Editing a minibinder against FlgN

The target is the flagellar protein FlgN from Opitutae.

Target sequence: MATQGNLFELFKVALDTHENLLHAETQAIAAKHLDTIEEILEKKDQSLEILISSKEHLPNNFQNDATISSQMDRVLELQRRNAASFKRFFDERSRKEKGLDEKLSSSDRRLRKTYLNPDR

Starting binder: QTREELMKLIISFYYKALESNPSVSEVKEVFEKILKEAEGLPPEDRREVKFFVRLYKQKYLQHYLFN

All structures and binding changes here come from computational predictions, not measurements.

Design 1 changes the binder's E to D at position 48 and L to V at position 55, where the original residues rest on target F90 and F86, respectively. In the prediction, this variant looks like a better binder than the start. D48 adds a salt bridge to target R93, and V55 touches target L41, A83 and F86. Either edit could be responsible, and both go into the working design.

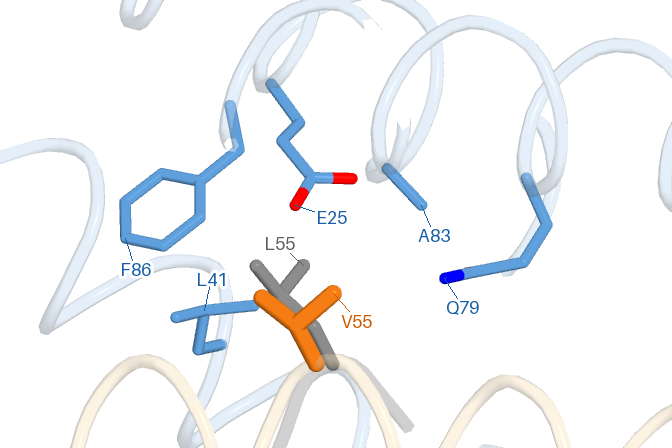
L to V at position 55 near target L41, A83 and F86, with the old side chain gray, the new one orange and target residues blue. Only one of the repeated predictions is pictured each time, with dashes for its possible hydrogen bonds; the discussion ignores those that don't recur across predictions.

Design 2 tries Q to R at position 58. The glutamine hydrogen bonds to target K44, D45 and the L41 backbone, and lies against L48. The edit is flagged as probably much looser in predicted binding. Arginine makes only a salt bridge to target D45, and the binder shifts, suggesting that charge cannot replace glutamine's fit.

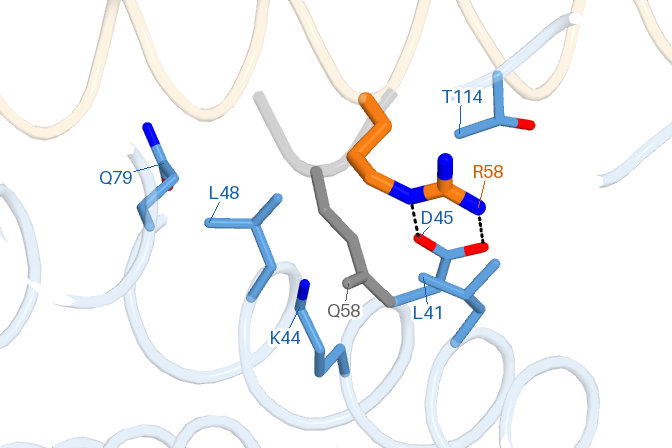
Q to R at position 58, with target L41, K44, D45 and L48.

Design 3 combines Q to M at position 58, the same hydrogen-bonding site, with F to L at position 66, which covers target M72, V75 and L76. As a result, a great deal of predicted affinity is lost. M58 still contacts the target but makes no hydrogen bonds, and L66 misses target V75. Both losses may contribute.

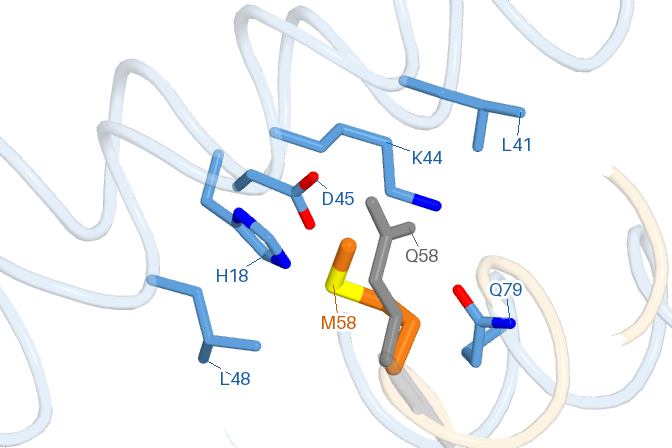
Q to M at position 58, with target K44, D45, L48 and Q79.

Design 4 makes F to L at position 52 and Y to A at position 56. The phenylalanine sits against target F86 and F90, while the tyrosine grazes K87. Here's what the pair does: it sharply lowers predicted affinity. Neither replacement keeps a steady contact and the binder moves, plausibly for lack of aromatic packing.

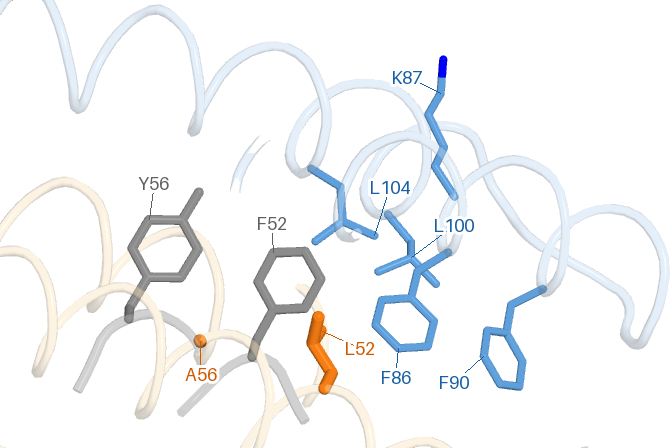
F to L at position 52 and Y to A at position 56, with target F86, K87 and F90.

Design 5 pairs R to K at position 54 with Q to M at position 58. The arginine touches target L41 and forms salt bridges with E42 and D45, beside the glutamine's hydrogen bonds. Carrying both edits, the binder is predicted to bind far worse than the working design. K54 pairs with target E38 and E42, while M58 again lacks hydrogen bonds. That recurring loss is the likely culprit, though methionine is not tested alone.

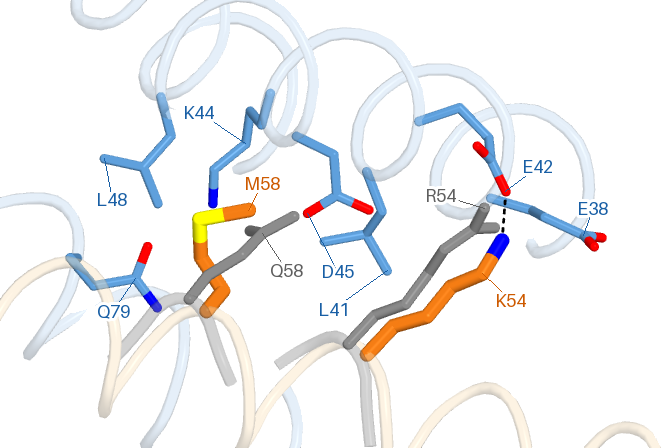
R to K at position 54 and Q to M at position 58, with target E38, E42, K44 and D45.

Design 6 puts R to E at position 47, where arginine forms salt bridges with target D35 and E38. The modelled variant looks like a far worse binder than the working design. Both bridges vanish and the glutamate sits near target E38, so repulsion probably compounds the lost attraction.

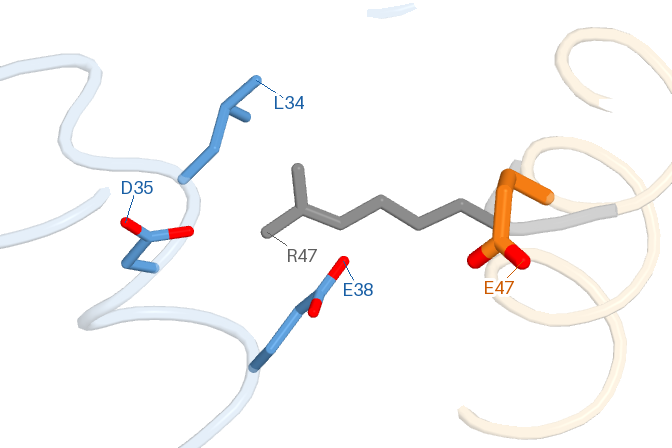
R to E at position 47, with target L34, D35 and E38.

Design 7 has R to H at position 47, the partner of target D35 and E38, and F to M at position 52, which meets target F86 and F90. The prediction flags it as probably looser than the working design. H47 only brushes target E38, and M52 retains just F90, so two thinned contacts may share the cost.

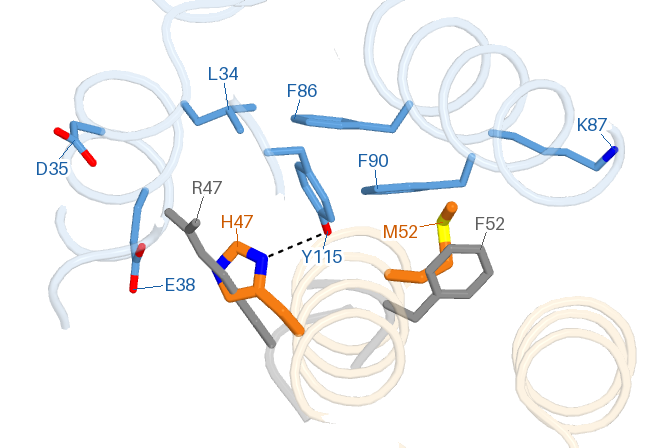
R to H at position 47 and F to M at position 52, with target D35, E38, F86 and F90.

Design 8 makes only F to L at position 52, replacing the ring against target F86 and F90. With this edit, predicted affinity is lost. Leucine finds no lasting contact, which suggests that the ring's reach is useful here.

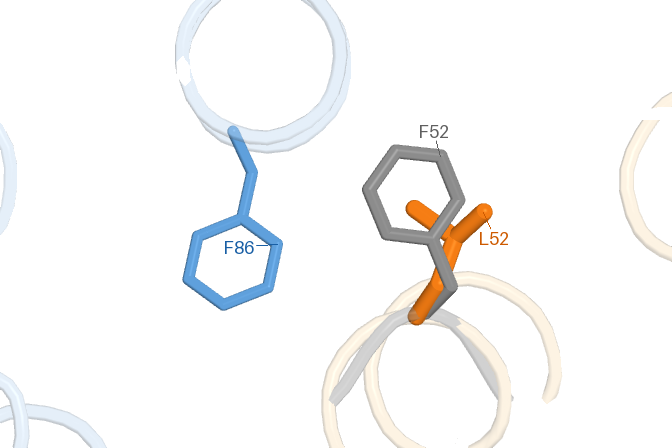
F to L at position 52 near target F86, with the old binder overlaid on the new pose.

Design 9 combines R to K at position 3, V to A at position 30, F to L at position 52 and L to T at position 65. Binder R3 touches target F90 and E97, V30 has no steady partner, F52 meets target F86 and F90, and L65 lies on target L51, I52 and K55. Here's what the set does: it leaves predicted affinity about unchanged. K3 keeps the salt bridge to target E97, T65 preserves leucine's contacts, and L52 skims target F90. The contacts don't explain what offsets the cost of L52, and these edits are not kept.

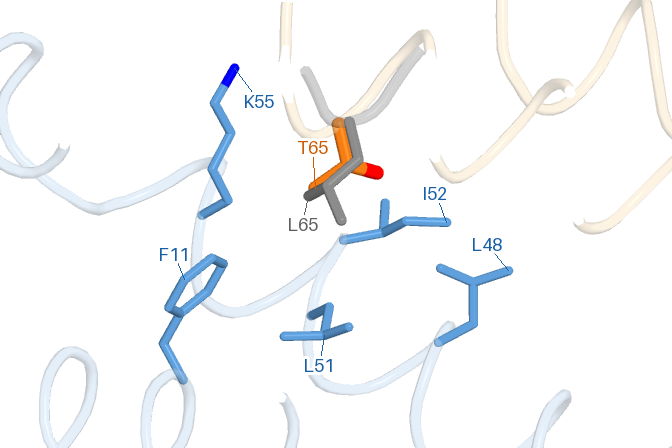
L to T at position 65, with target L51, I52 and K55.

Design 10 uses F to M at position 52, against target F86 and F90, and K to L at position 59, against target Q79 and A83. So edited, the binder is expected to bind worse than the working design. M52 loses target F86, and L59 trades target A83 for R80. The missing ring may matter again, but the effects can't be separated.

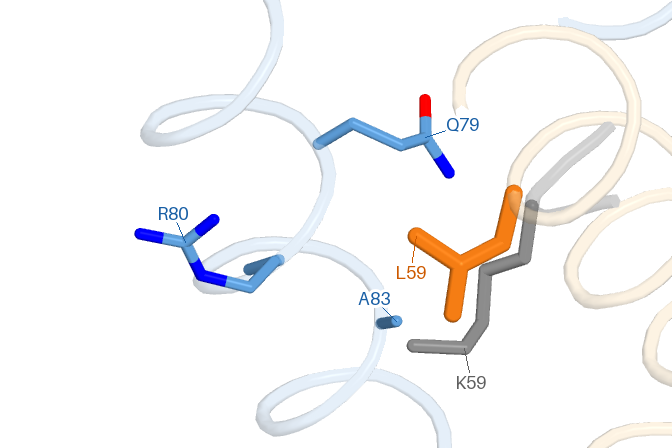
K to L at position 59, with target Q79, R80 and A83.

Design 11 brings F to I at position 52, K to R at position 59, L to R at position 65 and N to M at position 67. On the target, the first two old residues touch F86, F90, Q79 and A83, the leucine covers L51, I52 and K55, and the asparagine grazes K55. This variant looks like a far worse binder in the prediction. The new isoleucine retains both aromatic partners, R59 trades target A83 for R80, and M67 makes only glancing contacts. R65 gains a salt bridge to target E56 but leaves L51. Charge on that hydrophobic patch is one possible cause among several.

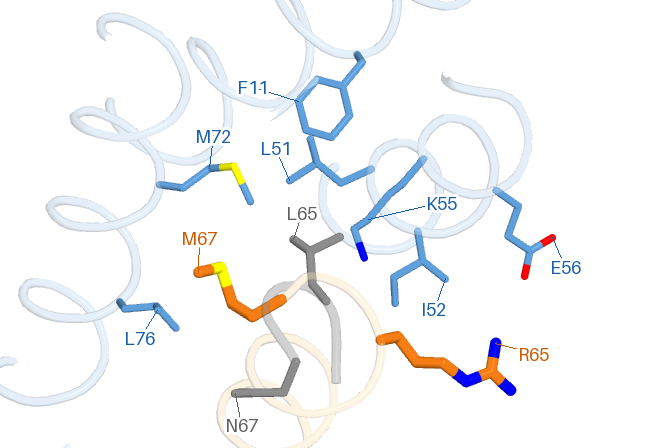
L to R at position 65 and N to M at position 67, with target L51, I52, K55 and E56.

Design 12 tries I to Y at position 11, where the binder's first helix just reaches target K87. It is flagged as probably looser in predicted binding. Tyrosine actually rests more fully on target K87, so the contacts leave this result unexplained.

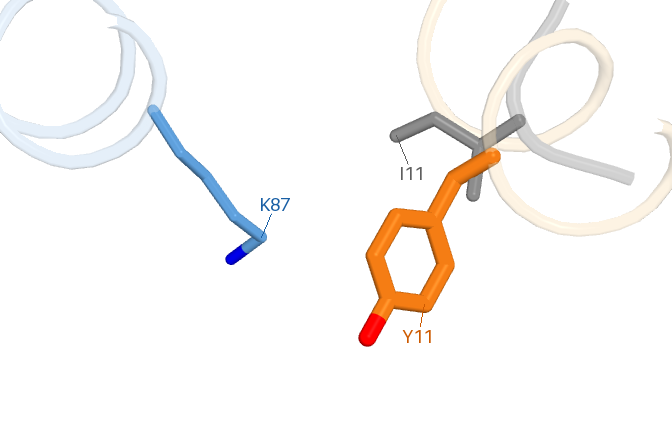
I to Y at position 11, with target K87.

Design 13 makes R to S at position 54, where arginine touches target L41 and pairs with E42 and D45. As a result, predicted affinity is gained. Serine keeps only the contact with target L41. Perhaps those salt bridges don't repay the cost of confining a long, flexible side chain, though the contacts alone show no reason. S54 joins the working design.

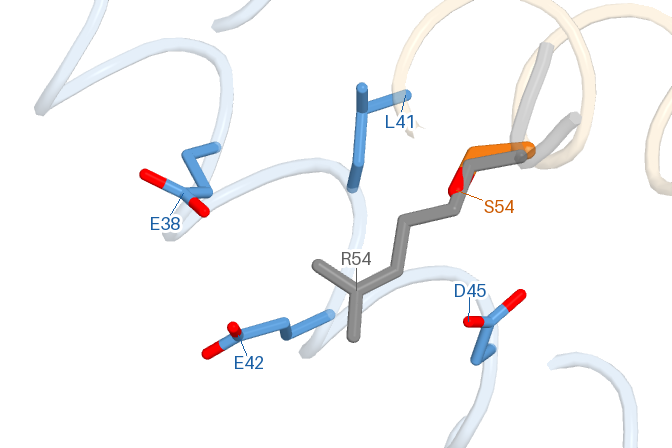
R to S at position 54, with target L41, E42 and D45.

Design 14 carries I to L at position 11, D to Q at position 48, F to M at position 51 and K to T at position 57. Binder I11 and K57 lightly touch target K87 and D45, respectively, D48 meets target F90 and R93, and F51 sits among target L34, I37, E38, L41 and F86. Here's what these edits do: they keep computed affinity about level. Q48 loses the salt bridge and T57 has no steady contact, while M51 adds target F90 and L11 settles on target K87. Gains and losses may cancel, and the working design stays.

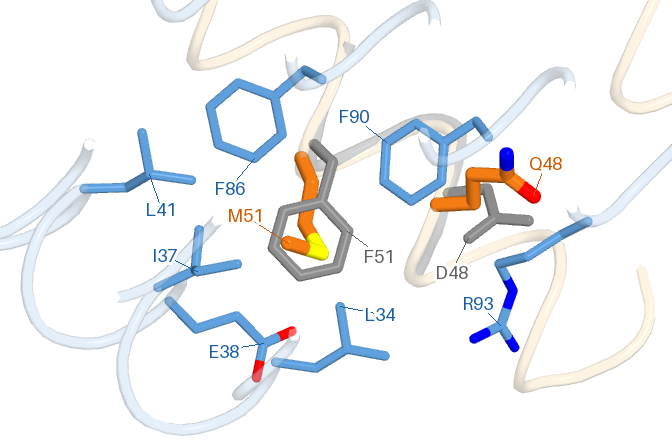
F to M at position 51 and D to Q at position 48, with target I37, L41, F86, F90 and R93.

Design 15 has R to K at position 3, E to S at position 44, F to I at position 51 and L to I at position 61. Binder R3 contacts target F90, S94 and E97, E44 lies near that same E97, F51 fills the pocket just described, and L61 touches target I52. Carrying these, the binder is predicted to bind better than the working design. K3 keeps target S94 but loses the salt bridge, S44 hydrogen bonds to target R93, I51 exchanges target L34 for F90, and I61 adds target L48. Less acid-to-acid repulsion or better packing could explain it. All four edits are carried forward.

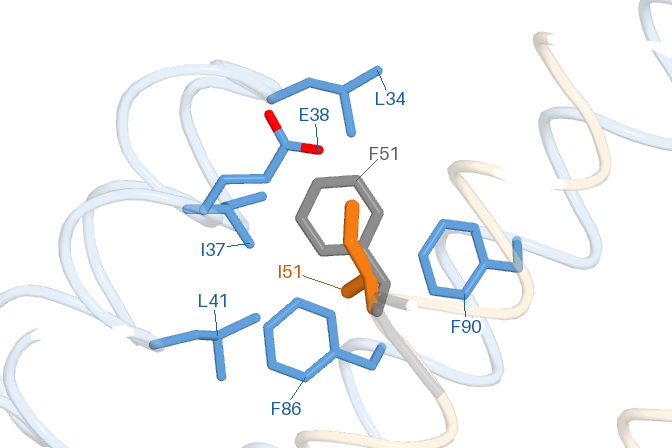
F to I at position 51, with target L34, I37, L41, F86 and F90.

Design 16 introduces E to V at position 4, I to M at position 11, R to K at position 47 and K to P at position 59. The old residues meet, in order, target S94, K87, the L34/D35/E38 patch, and Q79 with A83. The modelled variant looks like a much worse binder. V4 and M11 lose their contacts, whereas K47 keeps both salt bridges. P59 retains target Q79, but proline inside a helix disrupts backbone hydrogen bonding, making it a reasonable, unproven suspect.

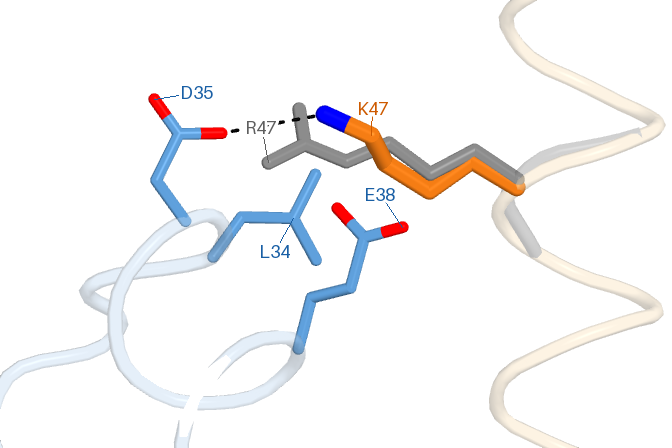
R to K at position 47 near target L34, D35 and E38, with the old binder overlaid on the new pose.

Design 17 combines R to A at position 47, V to M at position 55, L to F at position 65 and F to Y at position 66. On the target, the arginine holds D35 and E38, the valine meets Q79, A83 and F86, the leucine L51, I52 and K55, and the phenylalanine L15, M72, V75 and L76. The prediction flags this set as probably far looser. A47 loses the salt bridges, M55 keeps only target F86, and F65 and Y66 both contact target M72. The binder shifts, possibly because three larger side chains need room.

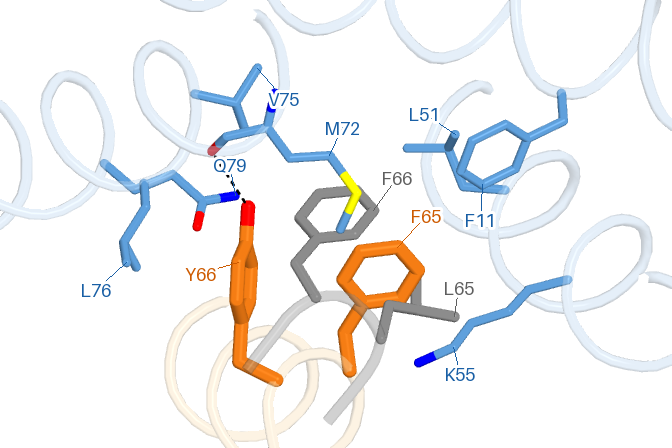
L to F at position 65 and F to Y at position 66, with target F11, L51, M72 and L76.

Design 18 makes R to Q at position 47, Y to R at position 56, Q to E at position 58 and L to M at position 65. The old residues' target partners include, in order, D35 and E38, A83, K44 and D45, and L51 and I52. As a result, much predicted affinity is lost. The binder moves, Q47 hydrogen bonds to target E38 without salt bridges, R56 grazes target Y115, and M65 leaves target I52. E58 pairs with target K44 but approaches E25. Glutamate lacks glutamine's hydrogen-bond-donating amide, which may be part of the cost.

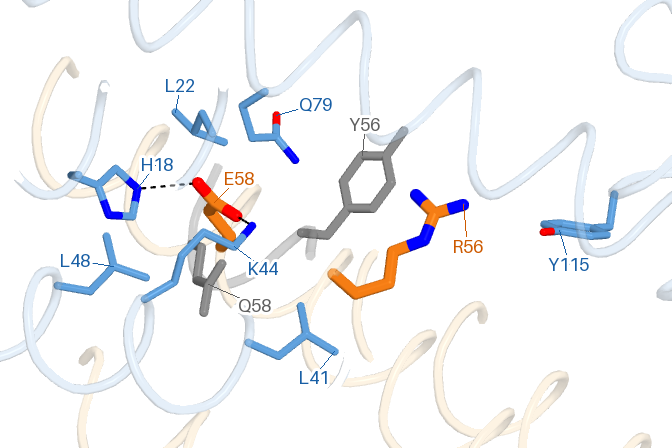
Q to E at position 58 and Y to R at position 56, with target H18, K44, L48 and Y115.

Design 19 tries R to Y at position 47, on target L34, D35 and E38, and I to A at position 51, among target I37, E38, L41, F86 and F90. Here's what the pair does: it leaves predicted affinity roughly unchanged. Y47 lies against target L34 and hydrogen bonds to its backbone, while A51 touches only F90. New contacts, including binder S44 with target E97, may compensate. Neither edit is kept.

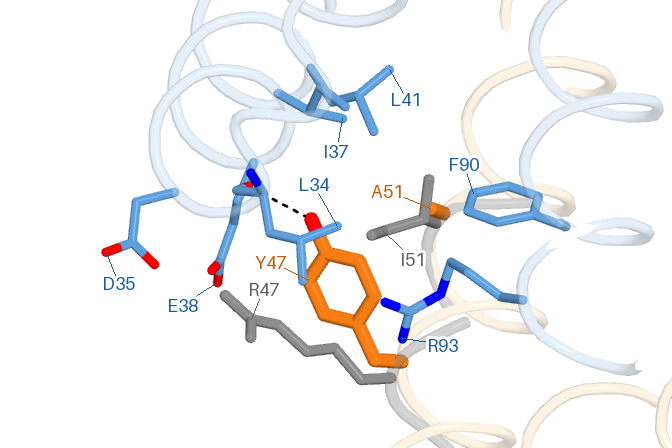
R to Y at position 47 and I to A at position 51, with target L34, E38, L41 and F90.

The best overall is design 15, with a confidently modelled interface and far better predicted binding than the start. Its accumulated edits give the binder K3, S44, D48, I51, S54, V55 and I61.

Final sequence: QTKEELMKLIISFYYKALESNPSVSEVKEVFEKILKEAEGLPPSDRRDVKIFVSVYKQKYIQHYLFN

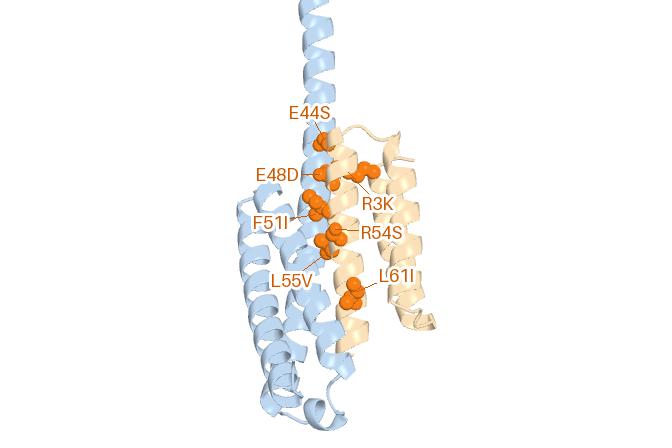
The final complex, with the target pale blue, the binder pale orange and side chains that differ from the start as orange spheres.

The predictions favor a binder whose third helix lays hydrophobic side chains along the target's helices, with a few well-placed polar groups. Glutamine is the clearest preference, at binder position 58, hydrogen bonding to target K44, D45 and the L41 backbone. Every design replacing it fares far worse, though only arginine is tried alone. Position 52 favors phenylalanine against target F86 and F90. Position 47 suits arginine facing target D35 and E38, although tyrosine is tolerated in one combination. At position 54, small serine beats arginine despite making fewer contacts.

The favored combinations also have aspartate at binder position 48 near target R93, serine at 44, and compact hydrophobic residues at 51, 55 and 61, with 51 accepting several sizes. Binder L65 and F66 cover the target patch around L51, I52, M72 and L76, with threonine tolerated at 65 alongside other edits. Binder Q62 hydrogen bonds to target H18 but is never varied. The predictions argue against an acid at binder position 47, tyrosine at 11 and, less certainly, proline within the third helix or larger residues at 55, 65 and 66.